Engineer: The target is a Sushi domain-containing protein from Actinomycetota: MVNRQVKEPTAFTSPSGNVGCHLDASVARCDIRERSWAPPLRPASCEFAYGQGMTLRPGRPAEFVCSGDSALGVGAELGYGDSITAGTLRCESADTGITCRDTKTRHGFTLSRQAYHLF
The starting nanobody, numbered sequentially, is: QVQLVESGGGLVQAGGSLRLSCGASGTTLIPALMGWYRQASGKQRELVASILPLGSTYYADSVKGRFTISRDNAKNTVYLQMNSLKPEDTAVYYCKATITENKKDYDYWGQGTQVTVSS

A model of the two together, with the target as the first chain:
Amino acid sequence: MVNRQVKEPTAFTSPSGNVGCHLDASVARCDIRERSWAPPLRPASCEFAYGQGMTLRPGRPAEFVCSGDSALGVGAELGYGDSITAGTLRCESADTGITCRDTKTRHGFTLSRQAYHLF
Amino acid sequence: QVQLVESGGGLVQAGGSLRLSCGASGTTLIPALMGWYRQASGKQRELVASILPLGSTYYADSVKGRFTISRDNAKNTVYLQMNSLKPEDTAVYYCKATITENKKDYDYWGQGTQVTVSS
């Protein structure tokens, strides 16, 4: 179990490569390649792709991203049981998915092929 | 072979501006992290700024508000706009790129470009 604190922005991937994340003290963003669940309907305000990614900013609830870009495909593997923290944002890898959480507000998300949770 | 080539250094008076550029060649992969370090004579190399592909950034406290990092992923190029330069910014500036291959990160460094700020 390795828990890292970082100052620099950090990119990492789940062990299977199915989830890719970018993390700094201002934002945690994760995108997913394959999923068995249906995302919420794209809101009318969204002009881009929706349902493939989630974002968490300090002090704010987690939400699906409206974006044509992707966090997939870059960053070393974050092994199961390992975590990275930037400021108050902590992301952890488990066989149940990647979970990112604001340790101050407790807002966050979990993202895996099988399920998602915004909390 | 991955090569990083810096440009844009030089001599400038205090209060002036310079723009550094660094291109990564010899790879089709988009680097996970690109950034700038600097080393003043007689000092250790220090991180100045870094940036992920989707725009997450870090700045050293000594340069916040004066320097802006940006990147062009299509060209694998990173830039450092340096405004309000001070004599203490005098250093060799090195480009760094971290490239993910086979779920592992590898660091590459440029040869450096001299920035000299006169009073």
């Amino acid at each position: 179990m390795v828990n890292r604190q970082v100052k620099e922005p950090t990119a990492f991937t789940s062990p299977s490569g199915n989830v890719g994340c970018h993390l700094d003290a201002s934002v945690a963003r994760c995108d997913i390649r394959e999923r068995s669940w249906a995302p919420p309907l794209r809101p009318a305000s969204c002009e881009f792709a929706y349902g493939q990614g989630m974002t968490l900013r300090p002090g704010r609830p987690a939400e699906f991203v409206c974006s044509g870009d992707s966090a997939l495909g870059v960053g070393a593997e974050l092994g199961y049981g390992d975590s990275i923290t930037a400021g108050t944002l902590r992301c952890e890898s488990a066989d149940t998915g990647i979970t990112c959480r604001d340790t101050k507000t407790r807002h966050g998300f979990t993202l895996s092929r099988q399920a998602y949770h915004l909390f | 072979q991955v090569q990083l080539v810096e440009s844009g250094g030089g001599l400038v008076q205090a209060g002036g501006s310079l723009r550094l550029s660094c291109g990564a060649s010899g790879t089709t992969l988009i680097p996970a992290l690109m950034g700038w370090y600097r080393q003043a004579s007689g000092k250790q190399r220090e991180l100045v700024a870094s940036i992920l592909p989707l725009g997450s950034t870090y700045y050293a406290d000594s340069v916040k508000g004066r320097f802006t990092i940006s990147r062009d992923n299509a060209k694998n190029t990173v830039y450092l706009q340096m405004n309000s330069l001070k004599p203490e910014d005098t250093a060799v500036y090195y480009c760094k790129a971290t490239i993910t291959e086979n779920k592992k990160d590898y660091d590459y460094w440029g040869q450096g470009t001299q920035v000299t700020v006169s009073s």

Analyst: All structures and binding effects here are model predictions, not experimental findings.

Engineer: Take L54→Q in the binder's CDR2, where leucine rests against target H22, R29, D69, S70 and A71. True or false: it no longer binds as well as the starting design, our baseline.

Analyst: True, predicted binding is far weaker. No reliable pose emerges. Leucine probably fills this patch with a nonpolar surface that glutamine's amide cannot replace.

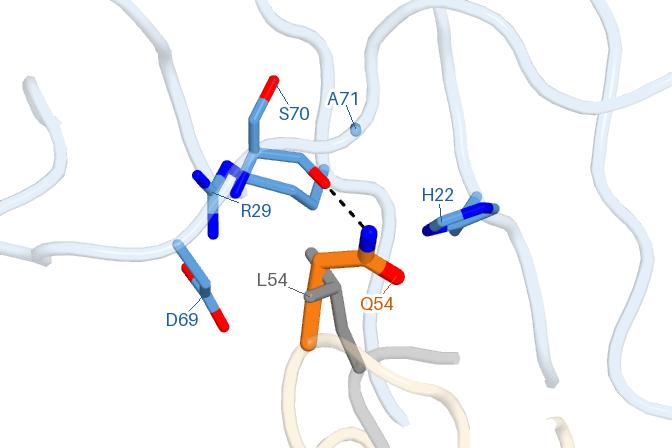
L54→Q beside target H22, R29 and D69 to A71, with the old side chain gray, the new one orange and target residues blue. Throughout, dashed lines are the polar contacts of just the one model drawn; the discussion ignores those that don't recur across predictions.

Engineer: CDR2's S56 touches target P9 and hydrogen-bonds to D24. Tell me plainly whether S56→D helps or harms.

Analyst: It harms predicted binding. Aspartate keeps the P9 contact but loses the hydrogen bond, and its negative charge, close to D24, is likely repelled.

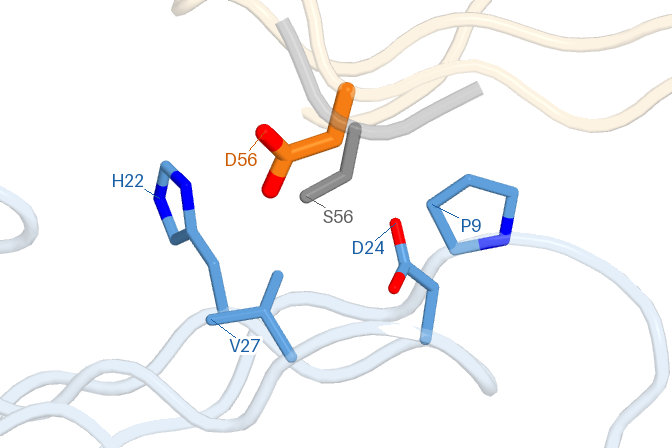
S56→D with target P9, H22, D24 and V27.

Engineer: Evaluate D105→Q in CDR3. The aspartate lies against target A76 and hydrogen-bonds to its backbone.

Analyst: It probably falls far below the baseline. The model cannot place the binder confidently. Glutamine is one carbon longer, which may carry its polar end past that backbone.

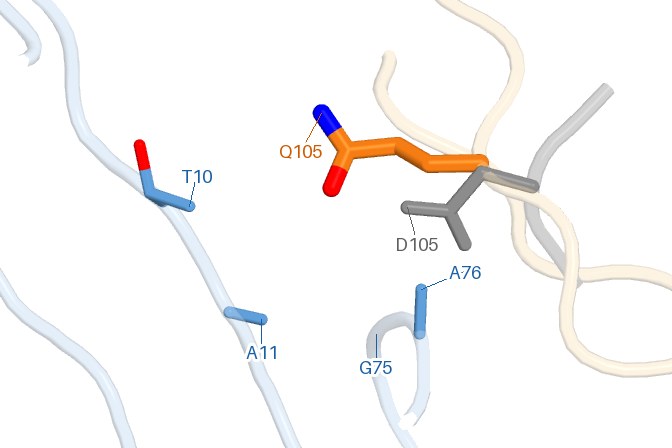
D105→Q with target T10, A11, G75 and A76.

Engineer: CDR1's L33 only grazes target E8 and P9. True or false: L33→I weakens binding.

Analyst: True, according to the prediction. Isoleucine and binder P53 both reach target V74, but binder S50 loses its hydrogen bond to E8. The altered shape may nudge the neighboring residues, at a cost the added contacts don't repay.

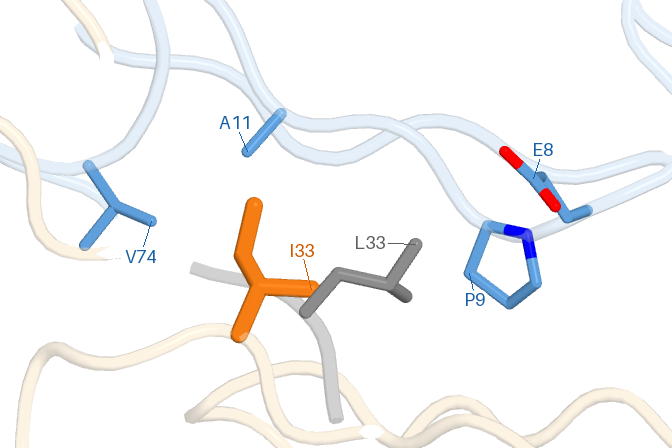
L33→I with target E8, P9, A11 and V74.

Engineer: Does L52→A help or harm? This CDR2 leucine sits against target P9, T10 and H22.

Analyst: It harms predicted binding greatly. Alanine just brushes target S70, and the pose shifts: binder L47 moves from E8 to P9, P53 moves from H22 to G73, L54 meets L72, and the bond from S50 to E8 breaks. Leucine's bulk probably holds the loop in position.

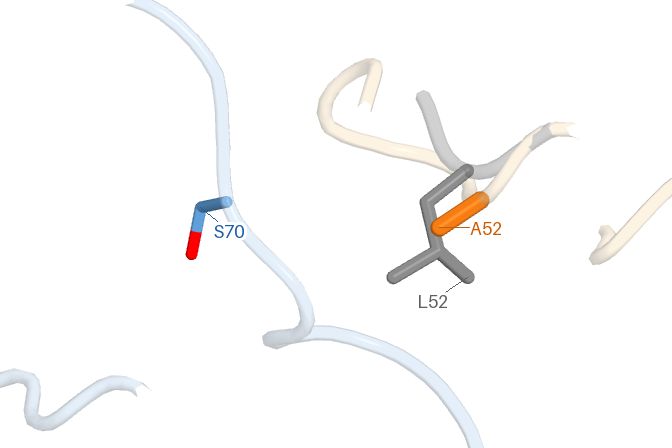
L52→A near target S70, with the old binder laid onto the new pose.

Engineer: Evaluate L33→W, at the CDR1 leucine that skims target E8 and P9.

Analyst: It probably underperforms the baseline by a wide margin. Tryptophan still hardly meets either residue. Binder A32 gains contact with target V74, but S50 loses its bond to E8. The large ring may disturb its neighbors while adding little itself.

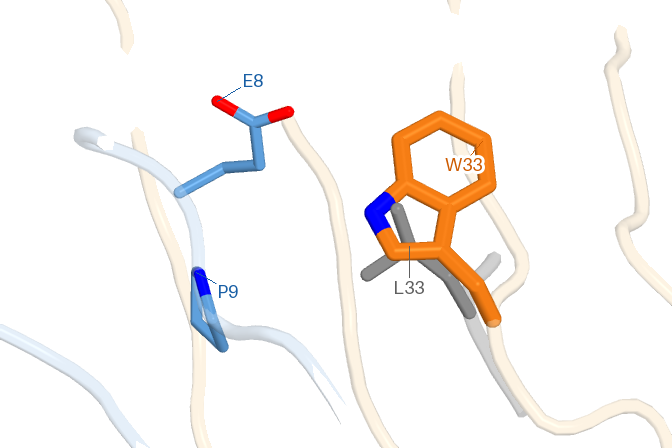
L33→W with target E8 and P9.

Engineer: CDR2's P53 leans on target H22. True or false: P53→K binds less well than the baseline.

Analyst: True, much less well in the model. Lysine contacts target V74 instead, and the S50 bond to E8 is lost. Proline restricts the backbone, so replacing it may loosen the loop.

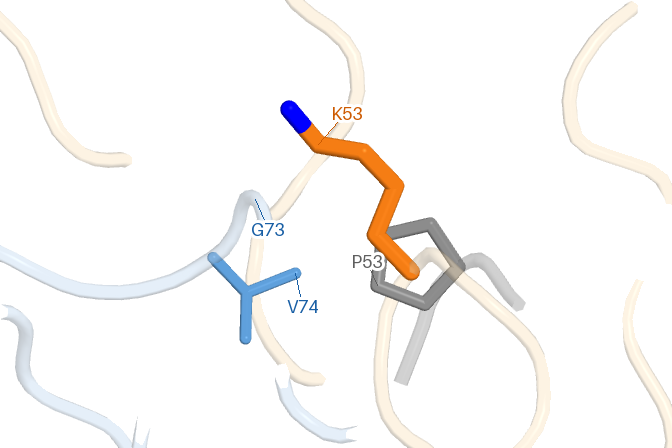
P53→K near target G73 and V74, with the old binder laid onto the new pose.

Engineer: What about S56→G, at the serine that touches target P9 and bonds to D24? Help or harm?

Analyst: Severe predicted harm, with no dependable pose. Glycine has no side chain to meet either residue, and it may make CDR2 too flexible.

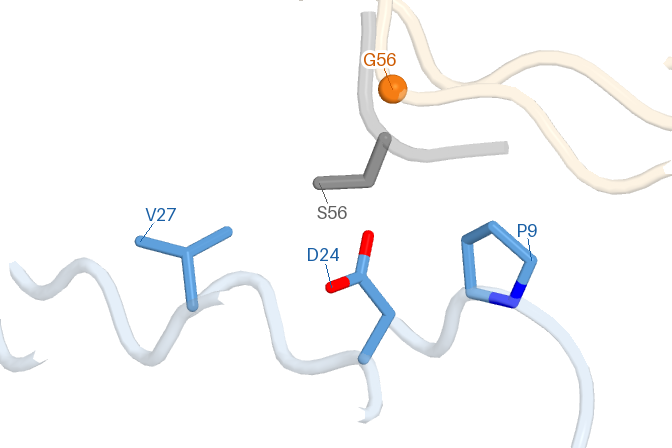
S56→G with target P9, D24 and V27.

Engineer: Evaluate S56→M, replacing that same partner of target P9 and D24.

Analyst: It probably outperforms the baseline. Methionine gives up the hydrogen bond but spreads across target P9, H22, L23, D24 and V27, while binder A32 picks up V74. A long, uncharged side chain seems to fill room that serine leaves empty, without aspartate's repulsion. S56→M becomes the baseline.

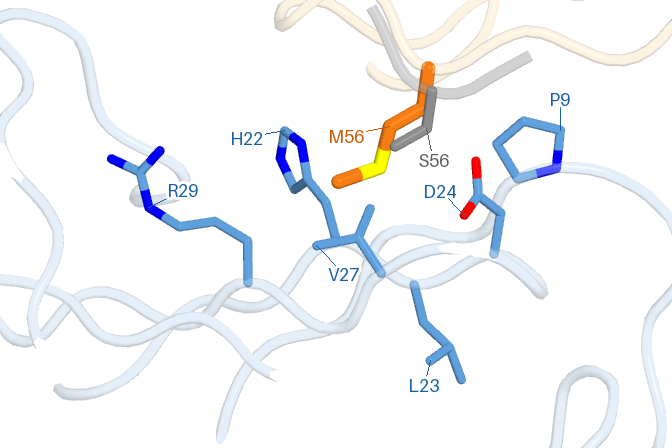
S56→M with target P9, H22, L23, D24, V27 and R29.

Engineer: On that baseline, consider L52→S, at the leucine contacting target P9, T10 and H22. True or false: binding suffers.

Analyst: True, the predicted loss is large. The binder finds no convincing placement. Serine, like alanine, is small, which supports a need for nonpolar bulk here.

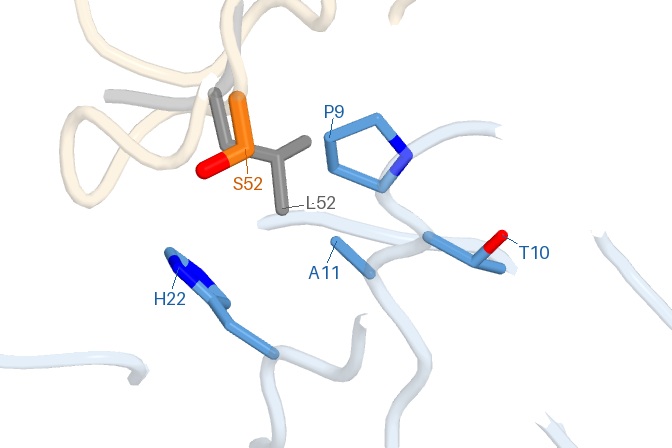
L52→S near target P9, T10, A11 and H22, with the variant laid onto the earlier design's pose.

Engineer: Binder D105 now touches target G75 and A76, still bonding to the A76 backbone. Does D105→H help or harm?

Analyst: It harms predicted binding badly, leaving the pose uncertain. Histidine can form hydrogen bonds, but its ring probably cannot present them from the same spot as the compact aspartate.

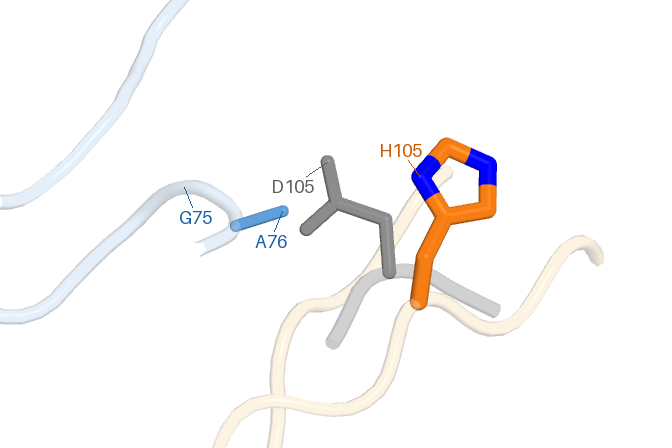
D105→H near target G75 and A76, with the variant laid onto the earlier design's pose.

Engineer: Evaluate P53→N, at the proline resting on target H22.

Analyst: It probably underperforms the baseline. Asparagine hydrogen-bonds to H22 and touches target V74, so the contacts alone don't explain the decline. As with lysine, the cost may be losing proline's rigidity.

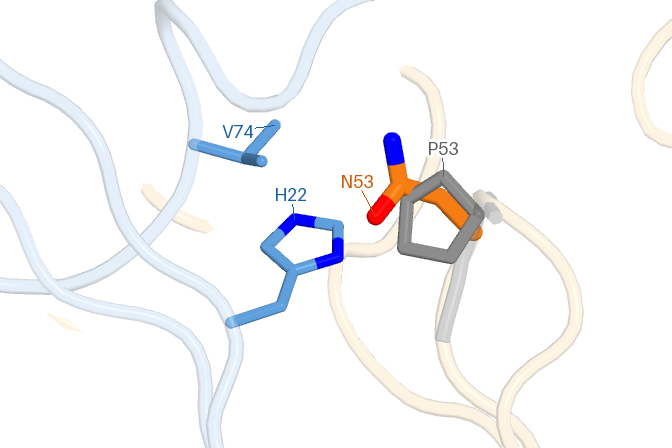
P53→N with target H22 and V74.

Engineer: True or false: L33→Y, at the leucine with only glancing contact to target E8 and P9, reduces binding.

Analyst: True, it is predicted to bind less well. Tyrosine lies against E8 and hydrogen-bonds to it. Binder P53 gains contact with target V74 and K103 with P15, while Y58 loses K7. Those changes offer no clear explanation, though leucine may simply fit among the binder's loops better than isoleucine or an aromatic ring.

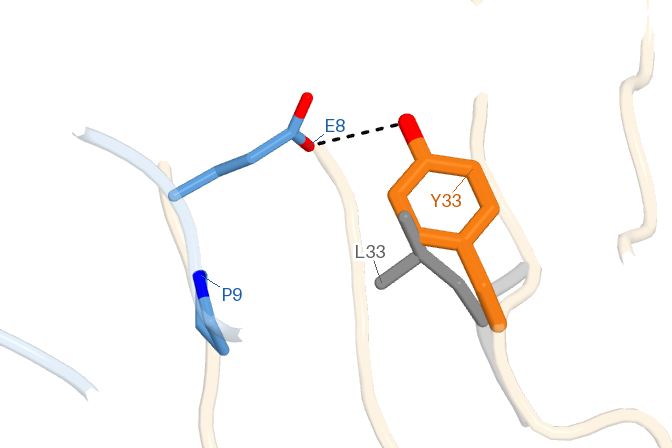
L33→Y with target E8 and P9.

Engineer: CDR3's K103 hydrogen-bonds to the backbone of target P15, and its own backbone pairs with that of E77. Does K103→Y help or harm?

Analyst: It does great harm in the prediction. The E77 pairing survives and tyrosine touches target S16 and G17, but the P15 bond goes. Binder L47 and S50 also lose hold of E8. Lysine's flexible chain probably delivers a hydrogen-bond donor where a rigid ring cannot.

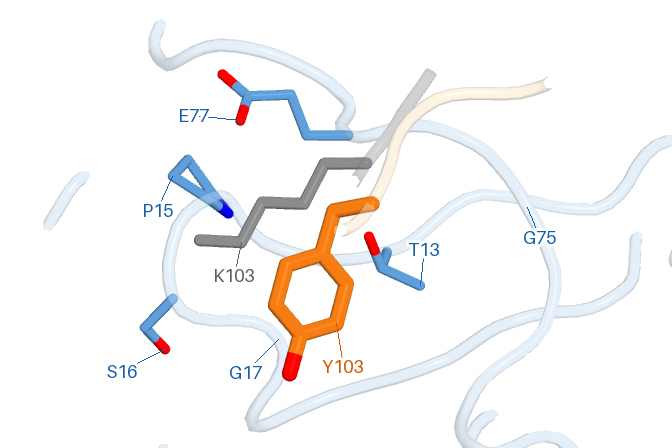
K103→Y with target T13, P15, S16, G17, G75 and E77.

Engineer: Evaluate D105→W, at the aspartate that touches target G75 and bonds to the A76 backbone.

Analyst: It probably ranks far below the baseline. No trustworthy pose results. Like glutamine and histidine, tryptophan may be too large to sit this close to the target's backbone.

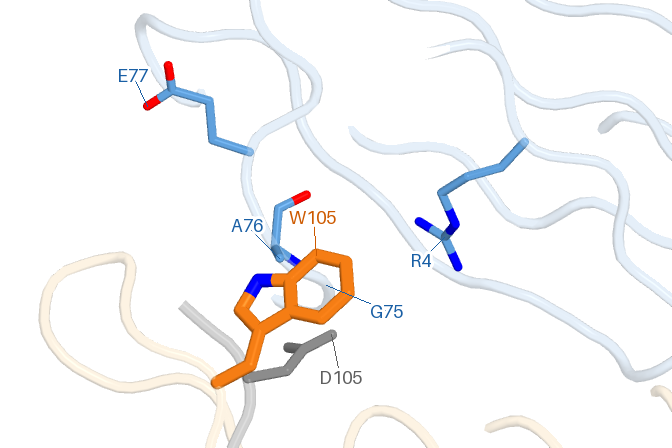
D105→W near target R4, G75, A76 and E77, with the variant laid onto the earlier design's pose.

Engineer: CDR3's T100 contacts target V74 and G75 and hydrogen-bonds to the G75 backbone. True or false: T100→V weakens binding.

Analyst: True, and sharply so in the model, which settles on no clear pose. Valine has nearly threonine's shape, with a methyl in place of the hydroxyl, so the missing hydrogen bond is the likely cause.

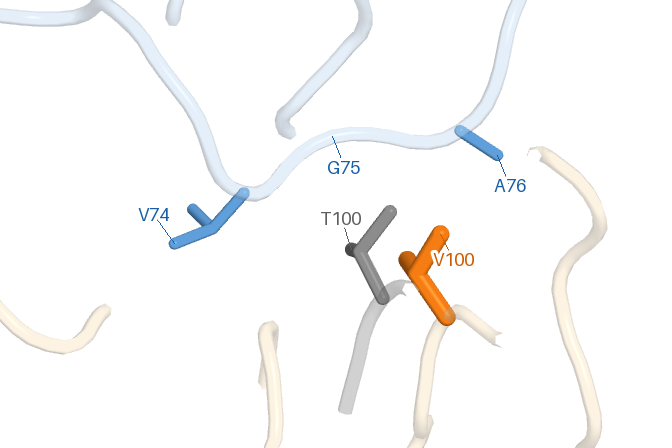
T100→V with target V74, G75 and A76.

Engineer: Tell me plainly whether D105→N helps or harms. Again, the aspartate meets target G75 and bonds to the A76 backbone.

Analyst: It helps predicted binding. Asparagine keeps the A76 contact and bond, though it leaves G75, and the pose shifts. Binder Y37, in the framework, takes over from S50 in bonding to target E8, L47 moves from E8 to P9, and L33 replaces A32 against V74. Unlike the larger replacements, asparagine preserves aspartate's reach, and losing the charge may suit an acidic neighborhood, though the shift blurs the cause. The baseline is now S56→M/D105→N.

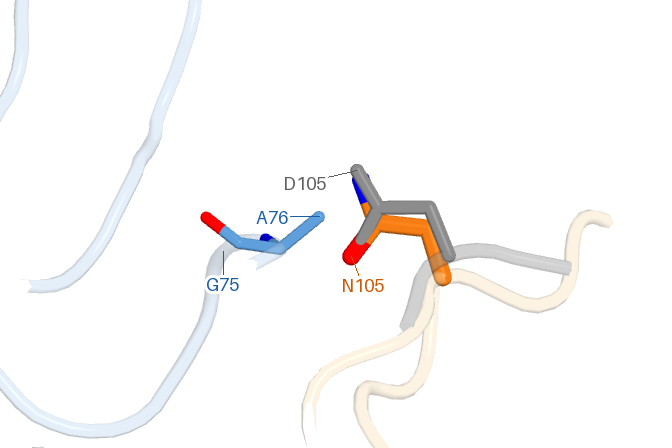
D105→N with target G75 and A76.

Engineer: Evaluate Y58→P in CDR2. In this pose, the tyrosine lies against target P9 and D24.

Analyst: It probably underperforms the baseline. Proline touches target H22 instead, and binder Y37 loses its bond to E8. Binder K96 gains a salt bridge with E8, while N105 bonds to the A11 backbone and touches G75. Those gains apparently don't repay the loss of the broad aromatic ring, and proline may also strain the backbone.

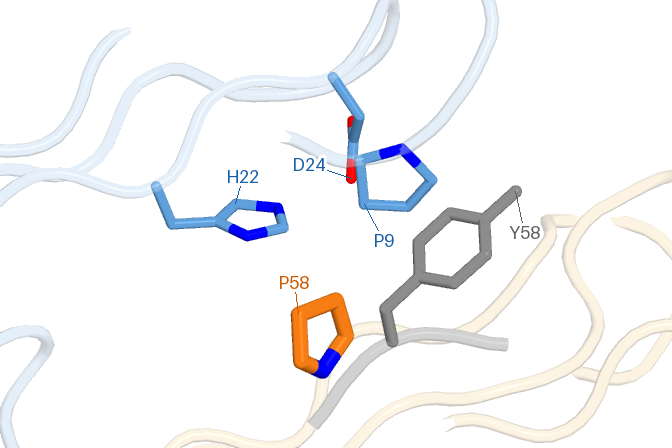
Y58→P with target P9, H22 and D24.

Engineer: Which design is best overall?

Analyst: S56→M/D105→N, which has a confidently modelled interface and is predicted to bind far better than the start: QVQLVESGGGLVQAGGSLRLSCGASGTTLIPALMGWYRQASGKQRELVASILPLGMTYYADSVKGRFTISRDNAKNTVYLQMNSLKPEDTAVYYCKATITENKKNYDYWGQGTQVTVSS

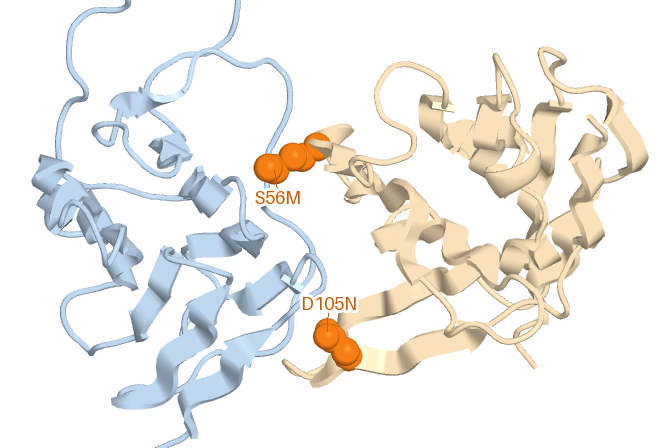
The final complex, with the target pale blue, the binder pale orange and the side chains that differ from the start as orange spheres.

Engineer: What does this target want from a binder?

Analyst: The predictions favor nonpolar packing from CDR2 and precise backbone hydrogen bonds from CDR3. In the final pose, binder L52 covers target A71 and V74, P53 meets V74, and L54 lies on S70 and L72, pairing backbones with S70. Both leucines and the rigid proline appear worth keeping. Position 56 favors long, uncharged methionine, now against target H22 and R29, and position 58 favors tyrosine over proline beside P9 and D24.

In CDR3, the predictions favor threonine's hydroxyl at 100 for the target's G75 backbone, lysine at 103 for the P15 backbone, and a short, neutral amide at 105 for the A76 backbone. Binder L33, Y37 and L47 add support at target V74, E8 and P9, respectively.

They disfavor small residues at binder position 52, glutamine at 54, glycine or negative charge at 56, anything larger than asparagine at 105, and isoleucine or aromatics at 33. An added hydrogen bond alone does not ensure better predicted binding, as P53→N and L33→Y show.